# Nanobody substitutions against a Kiloniella Hpt domain

The target was an Hpt domain-containing protein from Kiloniella: MTNIPDETGMPIGSEEEYELMKSQIGDEVIVELIGMAPDTINTQIDKIKEGLSSGDSDLIYQAAHTIKGSASSMFALRLAENAKIMESHSKDLSAAGDYLPTLIQTTEETITWWNNKLSS

The starting binder was a nanobody (VHH) of 125 residues: DVQLVESGGGLVQPGGSLRLSCAASGRGFRPISSGWFRQAPGKEREFVVAIVGSYIINDAVSLEGRFTISRDNAKNTVYLQINSLRPEDTAVYYCASTEALPVLFLDREEGYDYWGQGTLVTVSS

Modelled complex:
Amino acid sequence: MTNIPDETGMPIGSEEEYELMKSQIGDEVIVELIGMAPDTINTQIDKIKEGLSSGDSDLIYQAAHTIKGSASSMFALRLAENAKIMESHSKDLSAAGDYLPTLIQTTEETITWWNNKLSS
Amino acid sequence: DVQLVESGGGLVQPGGSLRLSCAASGRGFRPISSGWFRQAPGKEREFVVAIVGSYIINDAVSLEGRFTISRDNAKNTVYLQINSLRPEDTAVYYCASTEALPVLFLDREEGYDYWGQGTLVTVSS
Repeated sequence: MTNIPDETGMPIGSEEEYELMKSQIGDEVIVELIGMAPDTINTQIDKIKEGLSSGDSDLIYQAAHTIKGSASSMFALRLAENAKIMESHSKDLSAAGDYLPTLIQTTEETITWWNNKLSS
Repeated sequence: DVQLVESGGGLVQPGGSLRLSCAASGRGFRPISSGWFRQAPGKEREFVVAIVGSYIINDAVSLEGRFTISRDNAKNTVYLQINSLRPEDTAVYYCASTEALPVLFLDREEGYDYWGQGTLVTVSS
């Protein structure tokens, strides 16, 4: 089955926890972290694509693990869950390949959510 | 497949200086954050300094600015400059890295996915 659980009821990120982190580490640091986020996450998406193409399950695992860590540390709840699911699929190339579009979509939505923080 | 290799440790007199190196290798490995930790005999491993993007995180009070991290992205290498060495700086020094976005825990072992084997620094008493 290629249907992936609908996570539209889960918030893209935790606004409250994000603001707490911002208050603890400072505005300048948080702006730099958000500025790094698109390239950082999309690099890992590219590694997942390469792992699927080459059959390299370890590459898929490590890239998904990295996305999960990045999303969790920035309270991007939906992306963290999607990355955890991709991580769990790393040994099953068919399942990982089927899940990749969902991971990409949430990545794009999460980057938008982060960038909205810079414009407020 | 990712490998971090520290070098540059050795025996040094008090007041001396050392520069440690941490060379990273691996398929497409481009760490976002790197840090240095140390473990003195009989003690727990402790944070020294980290770099994330353009920011340096250190314990300036306890280390009195004697430890400076730098990075050479072209060589995929991170350095630790240790100045004004003291006998209590005797420890195995470890580099650590992650490709994840920086977290609040960069001063903790949990913030890093990859670790080197360590390099011994001995400061004579």

The site lay mostly on the target's helices, combining nonpolar residues such as Leu33, Met36 and Ala37 with polar ones such as Glu32, Lys47 and Ser70. All three CDRs of the starting binder reached it. Numbering is sequential along each chain and follows no antibody scheme. Every structure and effect on binding described here was computed, not measured.

## 1. p.Glu99Asp

Once p.Glu99Asp was made, the predicted interaction with the target was undermined. Binder Glu99, in CDR3, had formed a salt bridge with target Lys47, and the variant could not be placed reliably on the target. Aspartate keeps the negative charge but is one methylene shorter, so it may have lacked the reach. The starting design remained the running best.

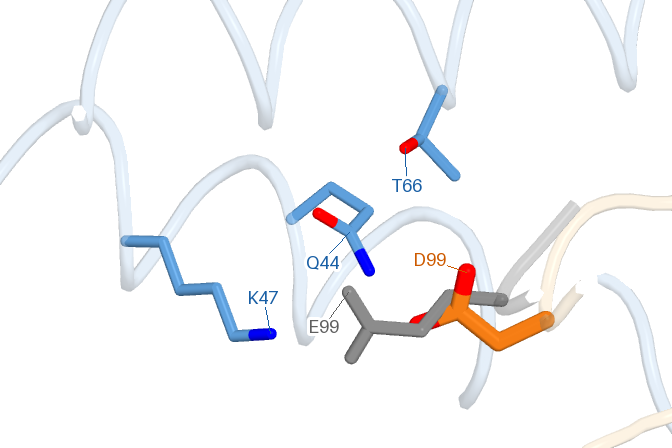
Binder p.Glu99Asp beside target Gln44, Lys47 and Thr66, with the old side chain in gray, the new one in orange and target residues in blue. Here and below, any dashes link polar atoms that lie close in one sampled model; the discussion ignores those that don't recur across predictions.

## 2. p.Asp107Ser

On a quick pass, p.Asp107Ser seemed to help predicted binding. Neither residue at this CDR3 position made a lasting contact with the target, although binder Tyr55 in CDR2 gained packing against target Ile25. The contacts do not really explain the result. Removing a negative charge may have suited this acidic target, or the loop may have settled differently. This variant became the running best.

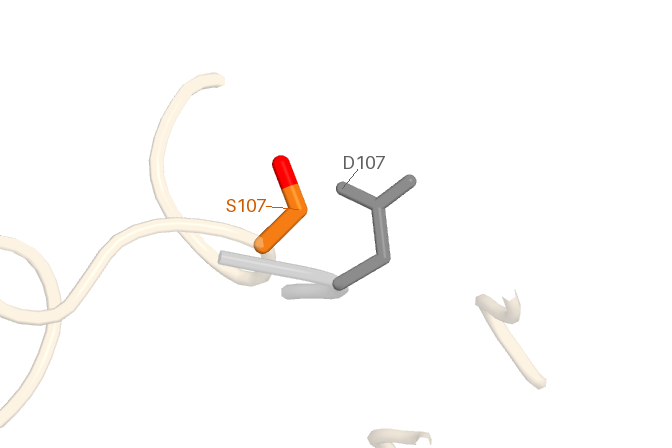
Binder p.Asp107Ser, with no target residue near enough to draw.

## 3. p.Val103Pro

The p.Val103Pro variant was expected to bind less tightly than the running best. Binder Val103, in CDR3, had rested against target Met21 and Leu33, a good nonpolar match for valine. With proline, no dependable complex emerged. Its ring restricts the backbone and removes the amide hydrogen, which could have bent the loop away from this patch. Valine stayed.

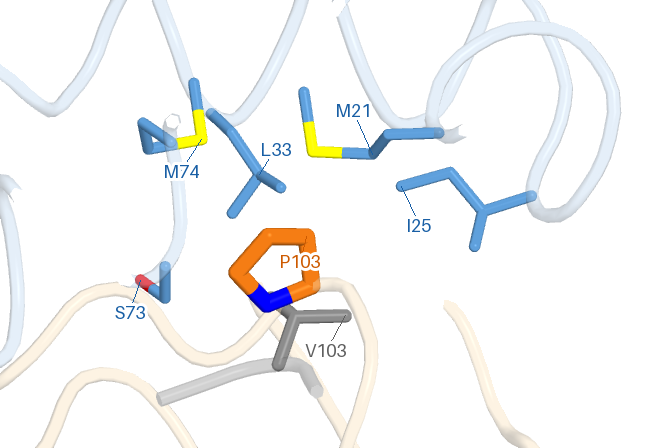
Binder p.Val103Pro with target Met21, Ile25, Leu33, Ser73 and Met74.

## 4. p.Phe29Ile

The p.Phe29Ile variant showed essentially unchanged predicted binding. Binder Phe29, in CDR1, had no persistent target contact, and isoleucine only grazed target Lys47. Exchanging one hydrophobic residue for another at the margin of the interface apparently mattered little, and the substitution was not carried forward.

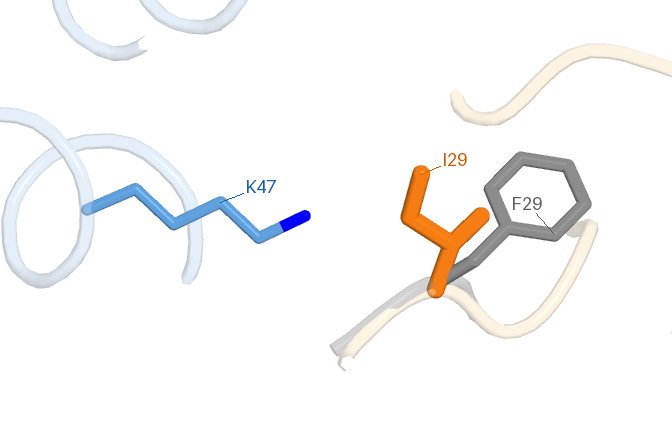
Binder p.Phe29Ile near target Lys47.

## 5. p.Leu101Tyr

With p.Leu101Tyr in place, the modelled interaction was severely undermined. Binder Leu101, in CDR3, had nestled against target Met36 and Ala37 while its backbone hydrogen-bonded to target Ser70 and Ser73. The tyrosine variant had no trustworthy binding arrangement. A large, rigid ring with a polar tip probably did not fit the space between these helical residues. Leucine was retained.

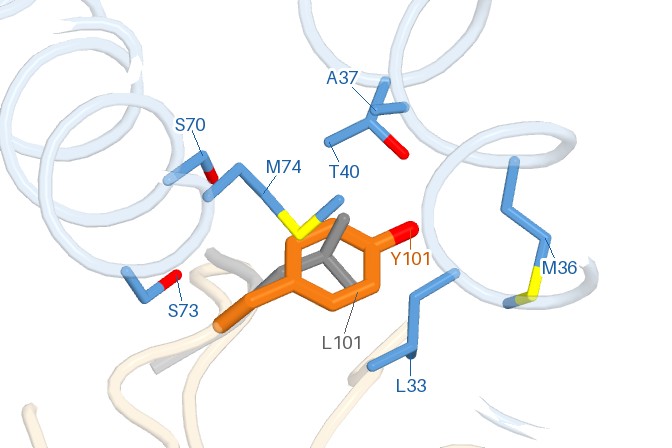
Binder p.Leu101Tyr among target residues including Met36, Ala37, Ser70 and Ser73.

## 6. p.Ile32Phe

At first look, p.Ile32Phe seemed to hurt predicted binding badly. Binder Ile32, in CDR1, had been in only light contact with target Met36 and Thr40, and with phenylalanine the binder's position became uncertain. A light contact need not mean spare room: the ring may have crowded the target helix or the binder's own loops. The substitution was dropped.

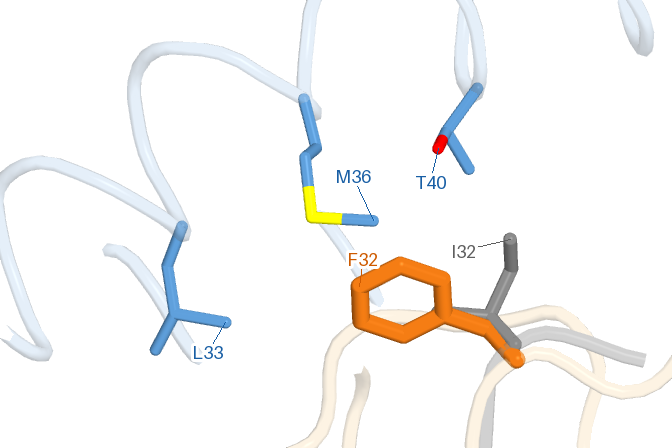
Binder p.Ile32Phe facing target Leu33, Met36 and Thr40.

## 7. p.Gly53Ser

The p.Gly53Ser variant was predicted to bind far less tightly than the running best. Binder Gly53, in CDR2, had just brushed target Glu32 and Met36, and serine left the complex without a reliable geometry. Glycine allows close approach and backbone angles that other residues resist, and either property could have been needed here. Glycine was kept.

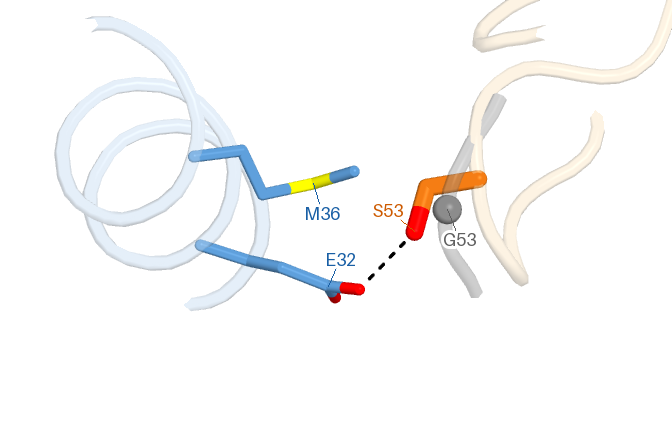
Binder p.Gly53Ser next to target Glu32 and Met36.

## 8. p.Glu99Gln

The p.Glu99Gln variant showed greatly reduced computed binding. Glutamine has about the reach of binder Glu99 but, being neutral, cannot reproduce its salt bridge to target Lys47. No convincing bound structure was obtained. Taken with the aspartate result, this suggested that both charge and length mattered. The running best was unchanged.

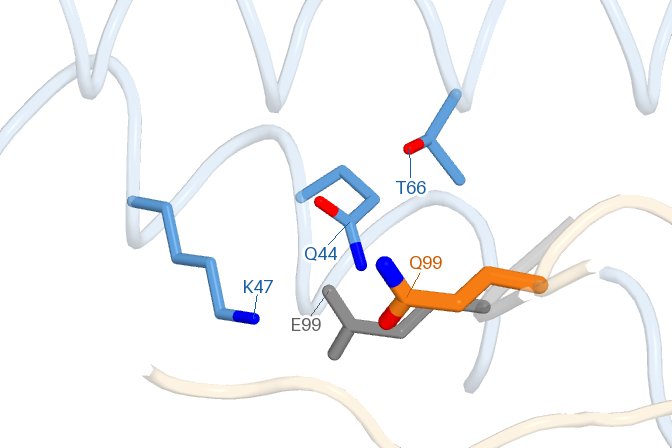
Binder p.Glu99Gln with target Gln44, Lys47 and Thr66.

## 9. p.Glu99Tyr

Once p.Glu99Tyr was introduced, the predicted interaction was weakened. Tyrosine replaced the binder carboxylate that had paired with target Lys47 with an uncharged ring, and the placement on the target was again unreliable. Why it cost less than glutamine was not evident from the contacts. Glutamate stayed, having fared better than each replacement.

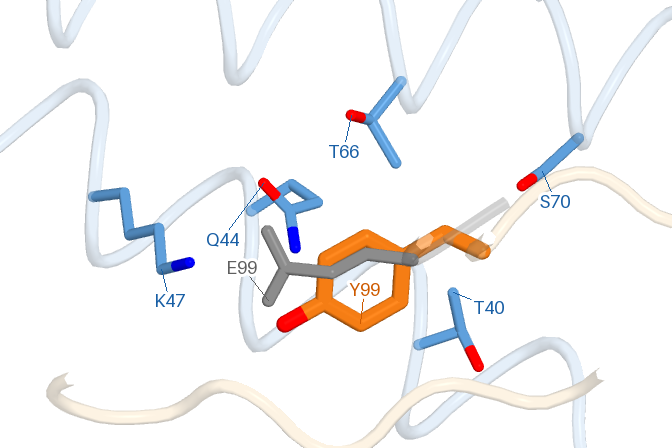
Binder p.Glu99Tyr near target Thr40, Gln44, Lys47, Thr66 and Ser70.

## 10. p.Ala100Phe

A quick check of p.Ala100Phe pointed to much poorer predicted binding. Binder Ala100, in CDR3, had set its methyl group against target Thr66, whereas the phenylalanine variant did not dock convincingly. The loop probably ran too close to the helix to admit a ring, and pushing it outward could have disturbed its neighbours, binder Glu99 and Leu101. Alanine remained.

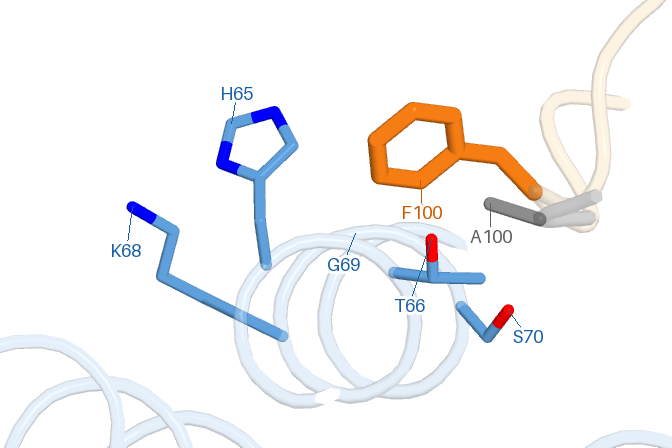
Binder p.Ala100Phe alongside target His65, Thr66, Lys68, Gly69 and Ser70.

## 11. p.Leu101Ile

The p.Leu101Ile variant was expected to hold the target less tightly than the running best. Isoleucine kept the backbone hydrogen bonds to target Ser70 and Ser73 and the contact with Ala37. It gave up target Met36 and instead lay against Leu33, Ser70 and Met74.

Elsewhere, binder Gly28 lost its backbone hydrogen bond to target Lys47, and binder Tyr55 lost its contact with target Ile25. Branching closer to the backbone may have shifted the whole binder, so that reasonable local packing came at a cost to CDR1 and CDR2. Leucine was kept.

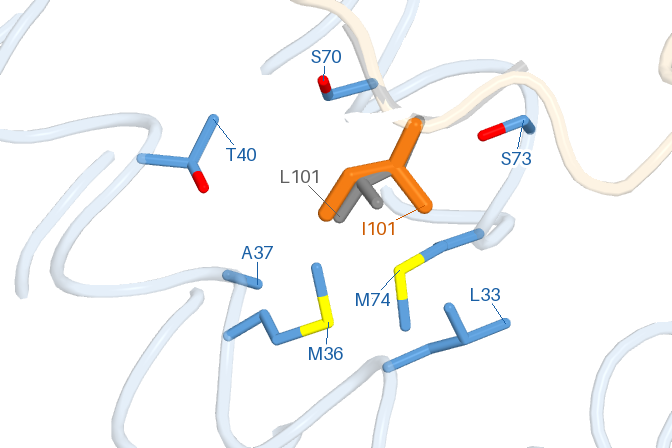
Binder p.Leu101Ile among target residues including Leu33, Met36, Ala37, Ser70 and Met74.

## 12. p.Ile57Arg + p.Asn58Lys

The p.Ile57Arg + p.Asn58Lys variant showed improved predicted binding. Neither CDR2 position engaged the target consistently before or after, so direct contacts offered no explanation. Added positive charge might have complemented the acidic target at longer range. Because the substitutions came together, neither could be credited alone, and both entered the running best.

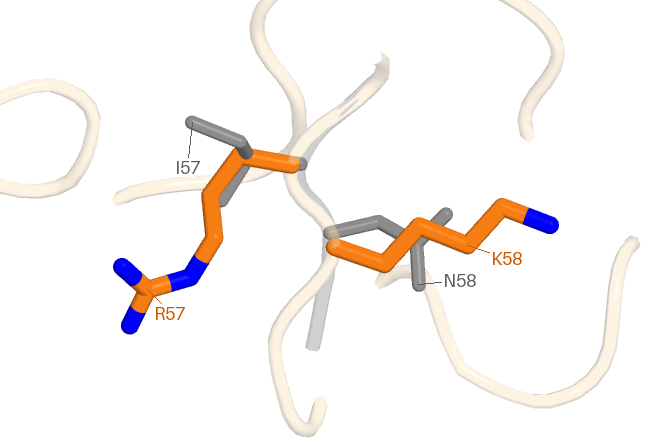
Binder p.Ile57Arg + p.Asn58Lys, with no target residue within drawing range.

## 13. p.Tyr55Leu

After p.Tyr55Leu was made, the modelled interaction was heavily undermined. Binder Tyr55, in CDR2, had covered target Ile25 and Val29, while leucine leaned against target Glu32 instead. Binder Ile56 picked up target Leu33, but binder Val52 lost that same residue, and binder Leu104 lost its packing against target Ser73.

Hydrophobicity alone was apparently not enough. The longer, broader ring probably reached a patch that leucine could not, helping to hold the other loops in position. Tyrosine stayed.

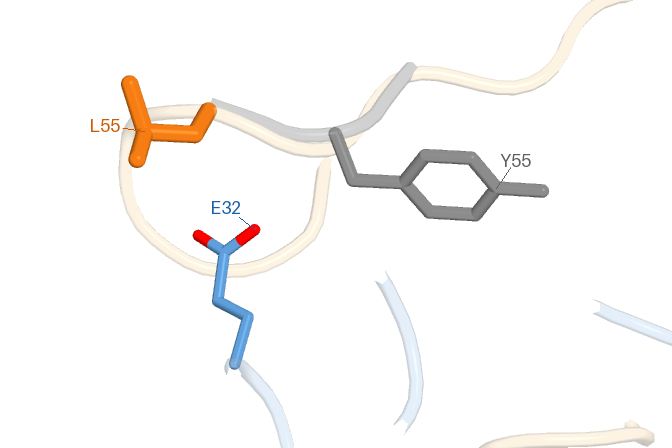
Binder p.Tyr55Leu beside target Glu32, with the old binder superimposed on the new pose.

## 14. p.Pro102Leu

On a quick pass, p.Pro102Leu seemed to help predicted binding greatly. The CDR3 residue itself did little: proline had skimmed target Ser73, and leucine skimmed Gly69 and Ser73. The larger changes were nearby, where binder Glu99 gained a hydrogen bond to target Gln44, binder Leu101 gained packing against target Leu33, and binder Val103 reached target Met74.

In exchange, binder Ala100 left target Thr66, and binder Leu101 lost its packing against target Ser70 and its backbone hydrogen bond to Ser73. Removing proline's constraint plausibly let the loop settle more fully onto the nonpolar surface. This variant became the running best.

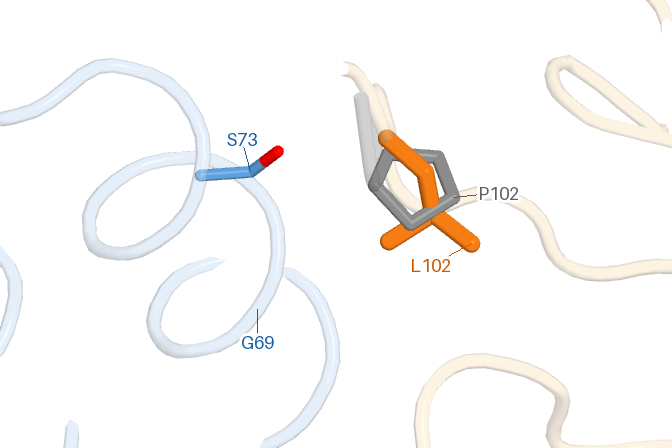
Binder p.Pro102Leu close to target Gly69 and Ser73.

## 15. p.Leu101Met

The p.Leu101Met variant was predicted to bind about as well as the running best. Like leucine, methionine sat against target Leu33, Met36, Ala37 and Met74 and kept the backbone hydrogen bond to Ser70. Its flexible, unbranched chain could presumably adapt where tyrosine and isoleucine had not, though those were tried in an earlier background. With no clear gain, leucine was retained.

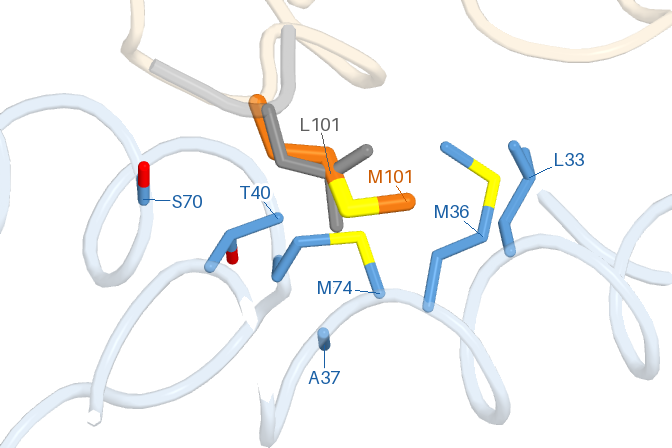
Binder p.Leu101Met surrounded by target Leu33, Met36, Ala37, Thr40, Ser70 and Met74.

## The best design and what the predictions favored

The best design carried p.Ile57Arg + p.Asn58Lys + p.Pro102Leu + p.Asp107Ser: DVQLVESGGGLVQPGGSLRLSCAASGRGFRPISSGWFRQAPGKEREFVVAIVGSYIRKDAVSLEGRFTISRDNAKNTVYLQINSLRPEDTAVYYCASTEALLVLFLSREEGYDYWGQGTLVTVSS

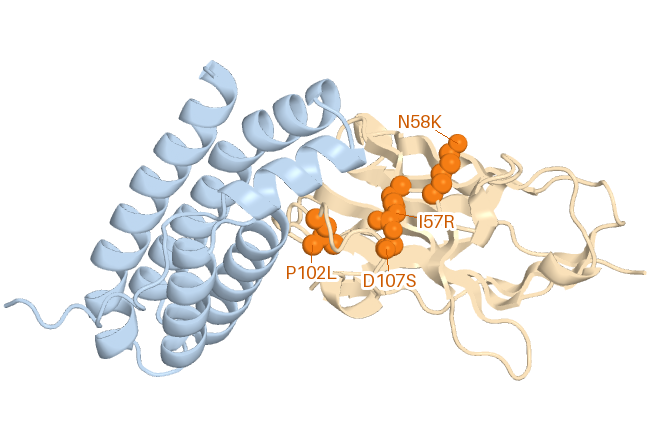
The final complex, with the target in pale blue, the binder in pale orange and side chains that differ from the start as orange spheres.

This design was predicted to bind far better than the starting one, with a confidently modelled interface. None of the retained substitutions made a substantial direct contact, so their benefit was probably indirect.

The predictions favored a nonpolar core around target Met21, Leu33, Met36, Ala37 and Met74. That meant leucine or methionine at binder position 101 and valine at 103, with binder Val52 also meeting Leu33 and binder Tyr55 covering target Ile25 and Val29. The CDR3 backbone hydrogen-bonded to target Ser70 and Ser73, while binder Leu104 lay against target Phe75 and binder Phe105 against target Ser72 and Ser73.

Around that core, the predictions favored glutamate at binder position 99, with the charge and reach to meet target Lys47 and Gln44. Further polar links, not tested by substitution, joined binder Gly28 to target Lys47, binder Arg30 to target Asp39, binder Ser54 to target Glu32, and binder Asp113 to target His65. A less negative binder surface away from the contacts may also have helped.

The things to avoid, by these predictions, were aromatic bulk at binder positions 32, 100 and 101, isoleucine at 101, even a small side chain such as serine at 53, leucine in place of Tyr55, a shorter or uncharged residue at 99, and proline at 102 or 103.